Substitutions in a nanobody against an archaeal DUF5611 domain-containing protein

Target, a DUF5611 domain-containing protein from Archaea: MQIQPIKRGHGKNLEGDGLRRILADVFGEEHVGESSGKYEVFYGALNPLRTWLEGKGLAVETIMKKDVDEEVARDTIKKYNQFLDRATGYTAKERIKRARKGG

Starting nanobody, numbered sequentially rather than by an antibody scheme: EVQLVESGGGLVQPGRSLTLSCAASGFTVSFSYMGWYRQAPGKQRELVAAIFQSLTYYADSVKGRFTISRDNAKNSIYLQMNSLRPEDTALYYCARMDDFVEDADPDVWGQGTQVTVSS

Predicted complex (target, then binder):
């Protein structure tokens, strides 16, 4: 599990049904579910992605399938990064730089 | 503060194997997009292999011969290179990236370790 920082002022986009709507927009409504107060996505190599709001951040858990086609892996990672961009308000470049001091 | 240090390069005969290591500091590799690039003399740097969690990517020229792996306890990634060919001769770089495959844009590079495959 990782807690992804959410850009200041961006958290209001996740209030109410906001996180679910982002997941549905990125991965498709049919791939998004809820289990035990957390959202989960089964898509491509994700089996699953689990995500929820945790304090001031975004909790993210991933279990990836093994031995997927390269095209499936590429599409999965493209969508995963699109989700994190929208949910956190940070680009992939910003997220890796913010992670340098502890993950 | 963020550093990548490669090791394990050397001179080997065709058909032999080498293992490259990359030790990371200042960040955790376990949730990072990591990769190995190489640059042959007179050529552009190219992505050879990448890893993110259990997902791996390999350039067509090395599939079946090279294997990328990660050791989270040592905060390191490795490149096992089997059946080496003269065309694998290059300076090999470890990199941290923002993405998984050829669209990746590395923000941290190691100094490189030389692999020379020659009789």
């Amino acid at each position: 599990m990782q807690i992804q920082p959410i850009k200041r002022g961006h958290g209001k986009n996740l209030e109410g049904d906001g996180l679910r709507r982002i997941l549905a927009d990125v991965f498709g409504e049919e791939h998004v579910g809820e289990s035990s107060g957390k959202y989960e996505v089964f898509y491509g190599a994700l089996n699953p992605l689990r995500t929820w709001l945790e304090g001031k951040g975004l909790a993210v858990e991933t279990i990836m399938k093994k031995d997927v086609d390269e095209e499936v892996a590429r599409d999965t990672i493209k969508k995963y990064n699109q989700f994190l961009d929208r949910a956190t308000g940070y680009t992939a470049k910003e997220r890796i730089k913010r992670a340098r001091k502890g993950g | 503060e963020v550093q990548l240090v490669e090791s394990g390069g050397g001179l080997v005969q065709p058909g032999r194997s080498l293992t490259l290591s990359c030790a990371a500091s200042g960040f955790t590799v376990s949730f990072s997009y990591m990769g190995w690039y190489r640059q042959a003399p007179g050529k552009q740097r190219e992505l050879v292999a990448a890893i993110f969690q259990s997902l791996t990517y390999y350039a067509d020229s090395v599939k079946g011969r090279f294997t990328i792996s990660r050791d989270n306890a040592k905060n390191s990634i490795y490149l096992q290179m089997n059946s080496l060919r003269p065309e694998d001769t290059a300076l090999y770089y470890c990199a941290r990236m923002d993405d998984f495959v050829e669209d990746a844009d590395p923000d941290v590079w190691g100094q490189g370790t030389q692999v020379t495959v020659s009789s």

All structures were computed models of the complex, and all binding outcomes were predicted from them rather than measured.

The first mutant, F31N/S54E, ranked about level with the starting design, which remained the incumbent. In the binder's CDR1, Asn31 lay against target Gln2 as phenylalanine had. In CDR2, the longer Glu54 rested on target Met64 and Lys66, whereas serine had only grazed Met64 and Lys65. Binder Val2 lost its contact with target Arg100.

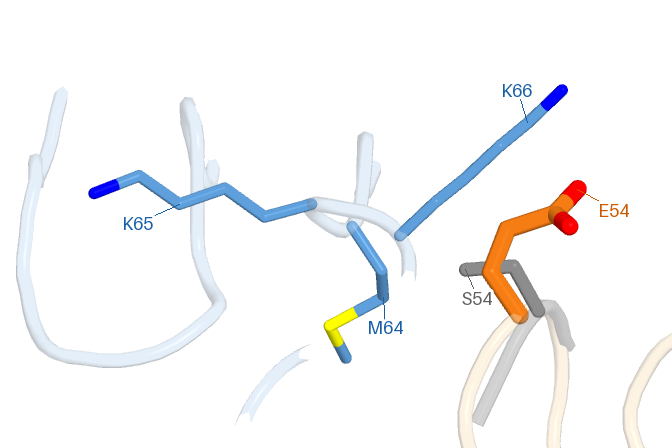
S54E beside target Met64, Lys65 and Lys66, with the old side chain in gray, the new one in orange and target residues in blue. Dashes in these pictures mark polar contacts in a single prediction; some don't hold up in repeat predictions, and the text doesn't count them.

With F100M/D107N, predicted affinity was far lower. In the incumbent's CDR3, Phe100 had rested on target Ile77 and Asp107 on target Ile96, but the mutant could not be placed reliably. Losing either the rigid aromatic ring or the negative charge may have been responsible.

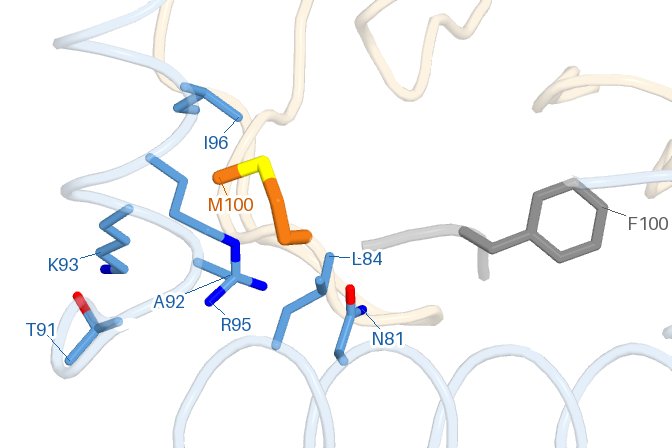
F100M laid onto the incumbent's pose, with target residues including Asn81, Ala92, Lys93 and Ile96.

F31H/Y57R was predicted to be harmless but no help, and was not kept. Binder His31 preserved the contact with target Gln2. In CDR2, Arg57 lay against target Glu70, which tyrosine had only brushed, but also came near target Arg74, so repulsion may have offset attraction. Binder Ser54 gained a hydrogen bond to the backbone of target Met64, while binder Asp98 left target Ala92.

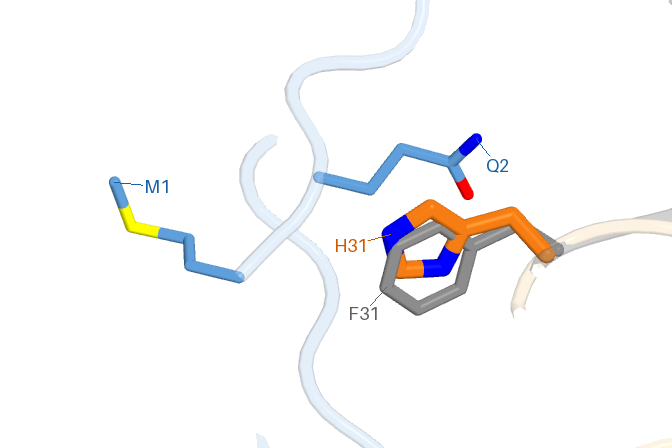
F31H beside target Met1 and Gln2.

The modelled interface deteriorated sharply with L55I/R96M. Leu55 of CDR2 had nestled among target Ala45, Met64, Ala73 and Ile77, and Arg96 of CDR3 had leaned on target Ile96. No dependable complex emerged for the mutant. Isoleucine branches closer to the backbone than leucine and may have fitted that hydrophobic patch poorly, although the loss of arginine could also have mattered.

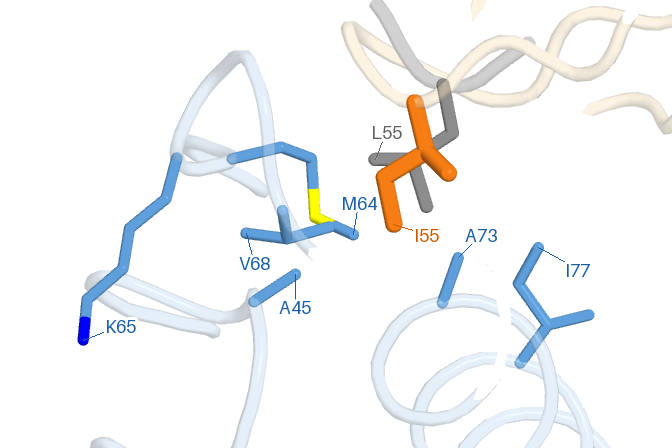
L55I with target residues including Ala45, Met64, Ala73 and Ile77.

D99I/D103N ranked far lower, and its binding orientation was uncertain. Both substitutions removed negative charge from CDR3. The earlier contacts did not explain so large an effect, since Asp99 had only skimmed target Ile77 and Asn81, and Asp103 had no consistent partner on the target.

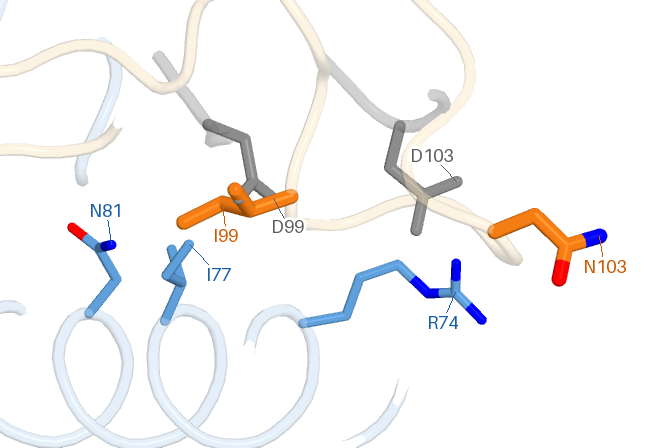
D99I/D103N with target Arg74, Ile77 and Asn81.

D99I alone was expected to hurt severely, and again gave no reliable complex. This substitution was therefore sufficient for a large loss without D103N. Despite its marginal contacts, binder Asp99 may have supported the shape of the loop or complemented the basic residues of the target.

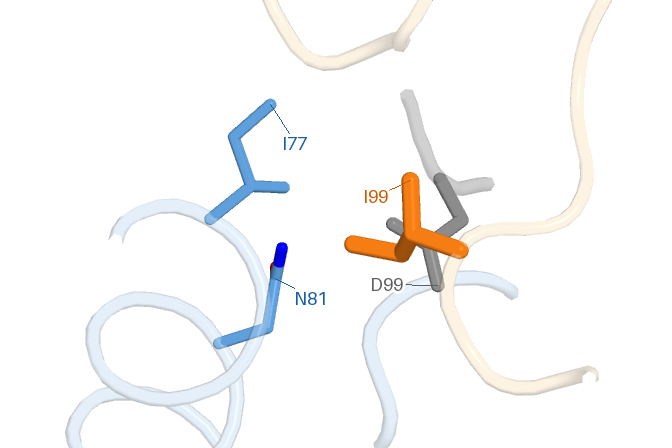
D99I with target Ile77 and Asn81.

With F31N/Y33I the modelled interface improved, and this mutant became the incumbent. Binder Asn31 still met target Gln2. Also in CDR1, Tyr33 had lain against target Ile77 and hydrogen-bonded to Asn81, whereas Ile33 scarcely reached Ile77. Binder Asp98 now made a backbone hydrogen bond with that same Asn81, and binder Phe100 extended onto target Ala73 and Arg74, although binder Val2 left target Arg100. A smaller residue at position 33 may have let CDR3 settle closer, but neither substitution was tested alone.

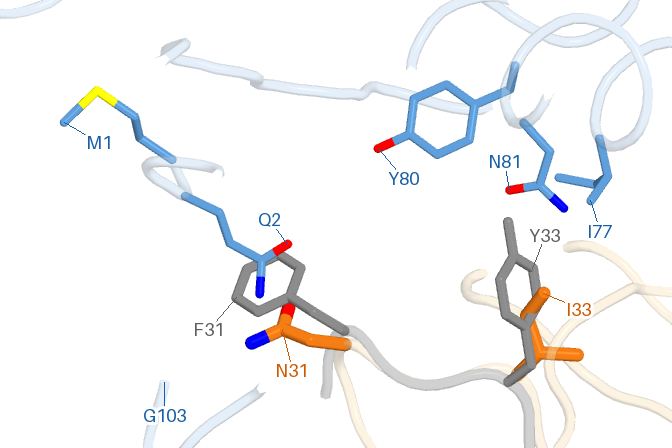
F31N/Y33I with target residues including Gln2, Ile77, Tyr80 and Asn81.

S54G/D107Y was predicted to be very harmful. Glycine removed the hydrogen bond that the incumbent's Ser54 made to the backbone of target Lys65, and neighbouring binder Gln53 lost its packing against target Met64. Binder Tyr107 kept the contact with target Ile96, added Lys97 and Arg100, and hydrogen-bonded to the latter. That wider contact did not rescue the mutant, perhaps because CDR2 had loosened or a useful negative charge was gone.

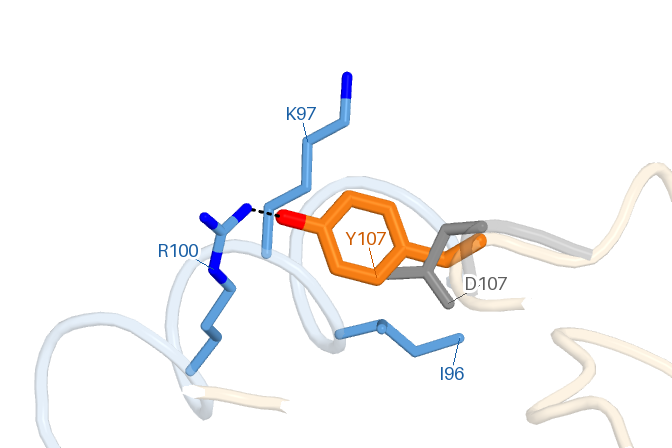
D107Y with target Ile96, Lys97 and Arg100.

Predicted affinity was much lower for G26W/D98E, which found no convincing position on the target. Gly26 of CDR1 had lain at the fringe of target Arg100 and Lys101. Asp98 of CDR3 had fitted against target Ala92 and Lys93 while making its backbone hydrogen bond with Asn81. Charge was conserved, so the bulk of tryptophan, the loss of glycine's flexibility or the extra length of glutamate was a likelier cause.

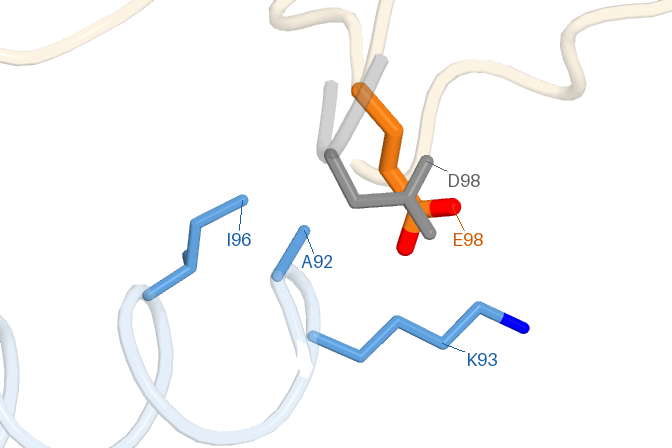
D98E with target Ala92, Lys93 and Ile96.

D105Y ranked far below the incumbent. Asp105 of CDR3 had lain against target Lys93 and formed a salt bridge with it. A bulky, neutral tyrosine could not supply that ion pair, and the lack of a trustworthy model for the mutant suggested that the aspartate helped to anchor the loop.

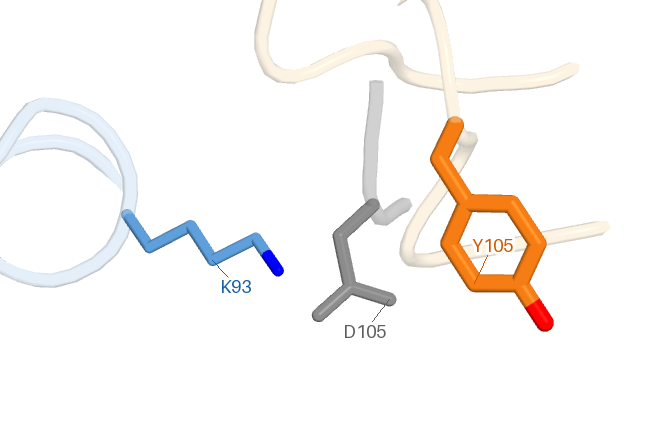
D105Y with target Lys93.

R96H/D107S was expected to hurt. Binder His96 sat more fully on target Ile96 than the incumbent's arginine had, while position 107 shifted from Ile96 to target Lys93. Binder Phe27 and Ile33 gained packing, but binder Asp105 no longer lay against Lys93, and Tyr57 and Tyr58 of CDR2 lost their respective contacts with target Arg74 and Glu70. The gains seemed to come at the expense of more useful interactions.

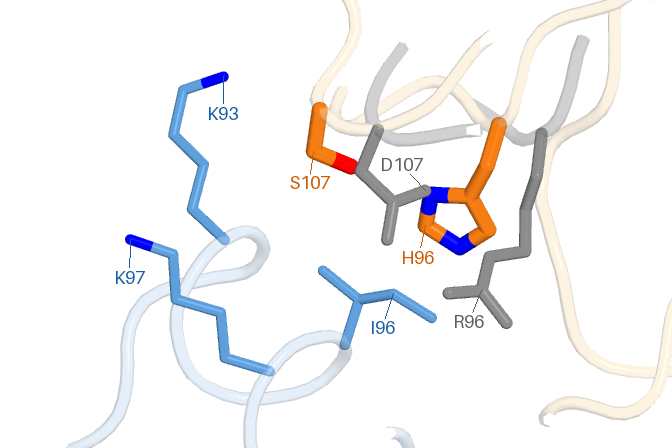
R96H/D107S with target Lys93, Ile96 and Lys97.

For Y57L/Y58R predicted affinity was higher, and both CDR2 substitutions were carried forward. Where Tyr57 had rested on target Arg74, Leu57 touched both Glu70 and Arg74, a helical turn apart, plausibly along their aliphatic stems. Arg58 retained the backbone hydrogen bond with Glu70, and its charge may have suited that acidic neighbour. Binder Asp105 added a backbone hydrogen bond with target Lys93 and binder Val2 regained target Arg100, while binder Phe100 withdrew from Arg74. The contributions of the two substitutions could not be separated.

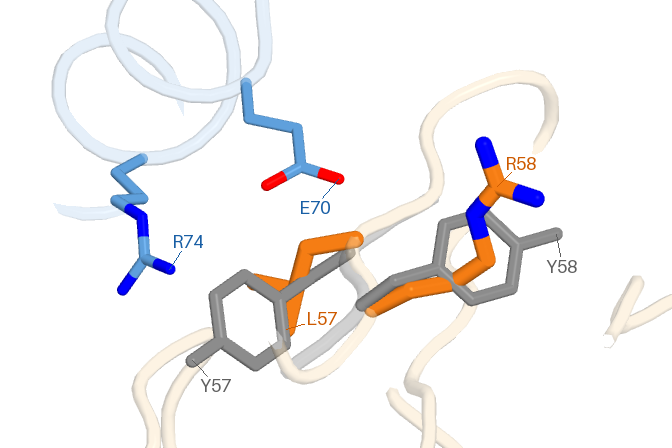
Y57L/Y58R with target Glu70 and Arg74.

T56R/D99V ranked much lower and yielded no well-defined complex. Thr56 of CDR2 had only brushed target Glu70, and binder Asp99 had been at the margin of target Ile77 and Asn81. As in D99I, a branched hydrophobic residue replaced the aspartate, which could account for the result, though Arg56 may have contributed.

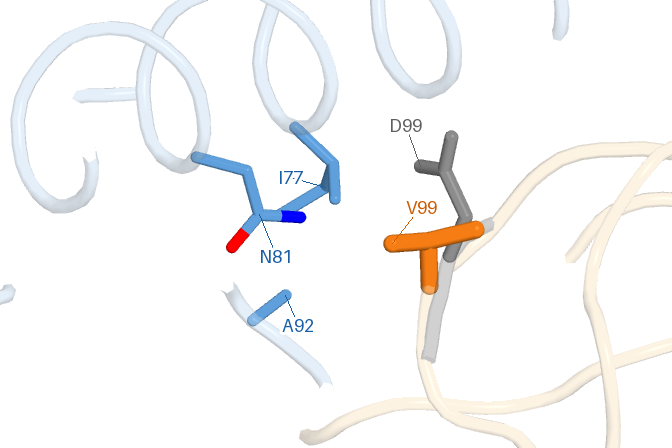
D99V with target Ile77, Asn81 and Ala92.

The substitutions T56I/M97R were predicted to be strongly harmful. Before and after, binder position 56 hardly reached target Glu70, and position 97 in CDR3 hardly reached target Ile96. The contacts offered no explanation.

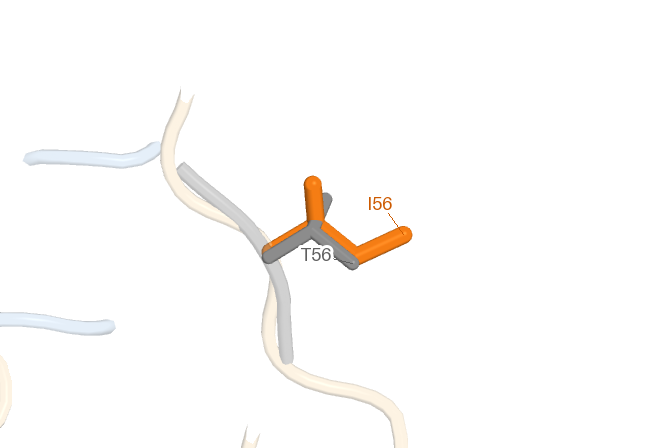
T56I, with no target residue close enough to be drawn.

With L55D/D105R the modelled interface deteriorated greatly, leaving no reliable binding orientation. Binder Asp55 put a charge where leucine had occupied the hydrophobic patch around target Met64, and binder Arg105 reversed the charge that had paired with target Lys93. Burying a carboxylate and opposing like charges are both costly, and either might have sufficed.

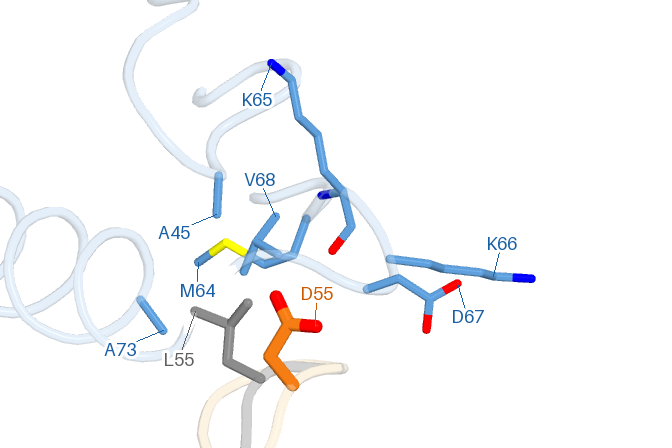
L55D laid onto the incumbent's pose, with target residues including Ala45, Met64 and Ala73.

V101D was expected to help, and the mutant became the incumbent. Val101 of CDR3 had made only glancing contact with target Arg74, whereas Asp101 formed a salt bridge with target Lys78. Binder Asp99 now paired with the same lysine, although binder Val2 parted from target Arg100. The gain belonged to this single substitution, and probably arose from exchanging a little-used hydrophobic group for a charge complementary to the target helix.

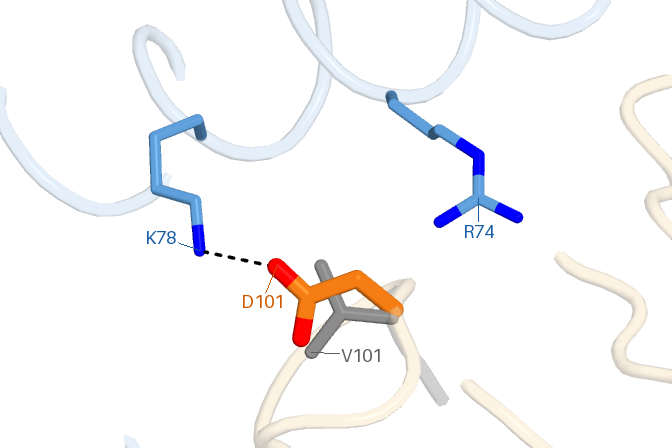
V101D with target Arg74 and Lys78.

D98H/F100W gave far lower predicted affinity. Binder His98 kept the backbone hydrogen bond with target Asn81 and lay against Ala92 and Lys93, but lacked the aspartate's salt bridge to Lys93. Binder Trp100 held target Ala73 and Ile77 but lost the incumbent's contact with Arg74. The salt bridges from binder Asp99 and Asp101 to target Lys78, and from binder Glu102 to target Arg74, also vanished. The larger ring, the missing charge or both may have displaced the loop.

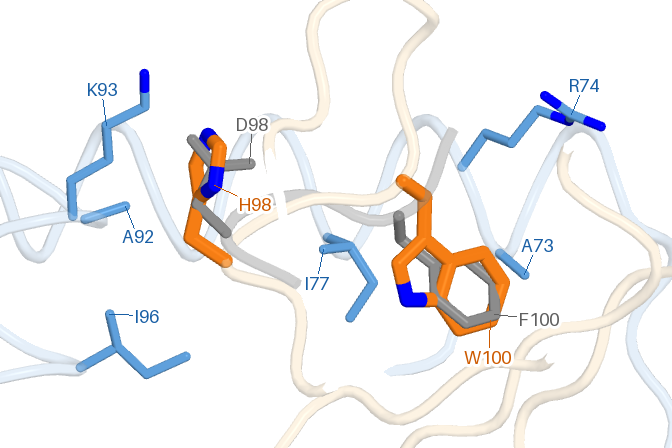
D98H/F100W with target Ala73, Arg74, Ile77, Ala92, Lys93 and Ile96.

The best design overall carried F31N/Y33I/Y57L/Y58R/V101D. It ranked far higher than the starting nanobody, and its interface was modelled with confidence.

Final sequence: EVQLVESGGGLVQPGRSLTLSCAASGFTVSNSIMGWYRQAPGKQRELVAAIFQSLTLRADSVKGRFTISRDNAKNSIYLQMNSLRPEDTALYYCARMDDFDEDADPDVWGQGTQVTVSS

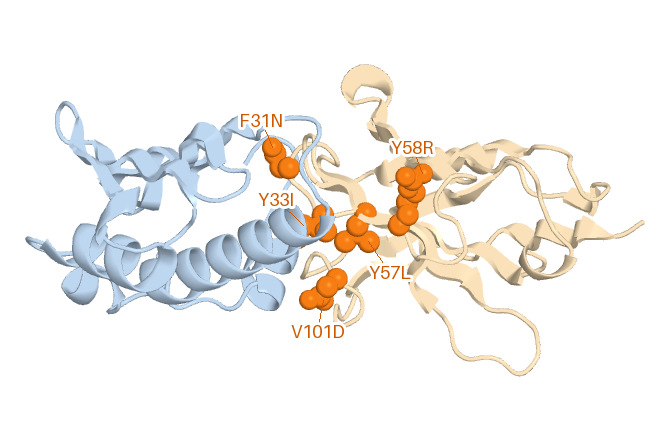
The whole final complex, with the target in pale blue, the binder in pale orange and the side chains that differ from the start as orange spheres.

The predictions favored a binder that combined hydrophobic packing with an acidic CDR3. Binder Phe52, Leu55 and Phe100 covered the surface formed by target Ala45, Met64, Ala73, Ile77 and Tyr80. Carboxylates met the basic residues of the target's helices: binder Asp98 and Asp105 paired with target Lys93, Asp99 and Asp101 with target Lys78, and Glu102 with target Arg74. In CDR2, Gln53 and Ser54 supplied hydrogen bonds to target Thr62 and the Lys65 backbone, while Leu57 and Arg58 joined framework Lys63 around target Glu70. Binder position 31 appeared tolerant, and the smaller isoleucine at 33 was favored in combination with Asn31.

The clearest things to avoid, according to the models, were a hydrophobic replacement for binder Asp99 and an aromatic one for Asp105. Mutants that altered binder Leu55, Thr56, Arg96, Asp98, Phe100 or Asp107 also consistently ranked lower, though always with a second substitution present. Matching the target's charges while preserving the hydrophobic fit was favored over adding bulk to reach more of its surface.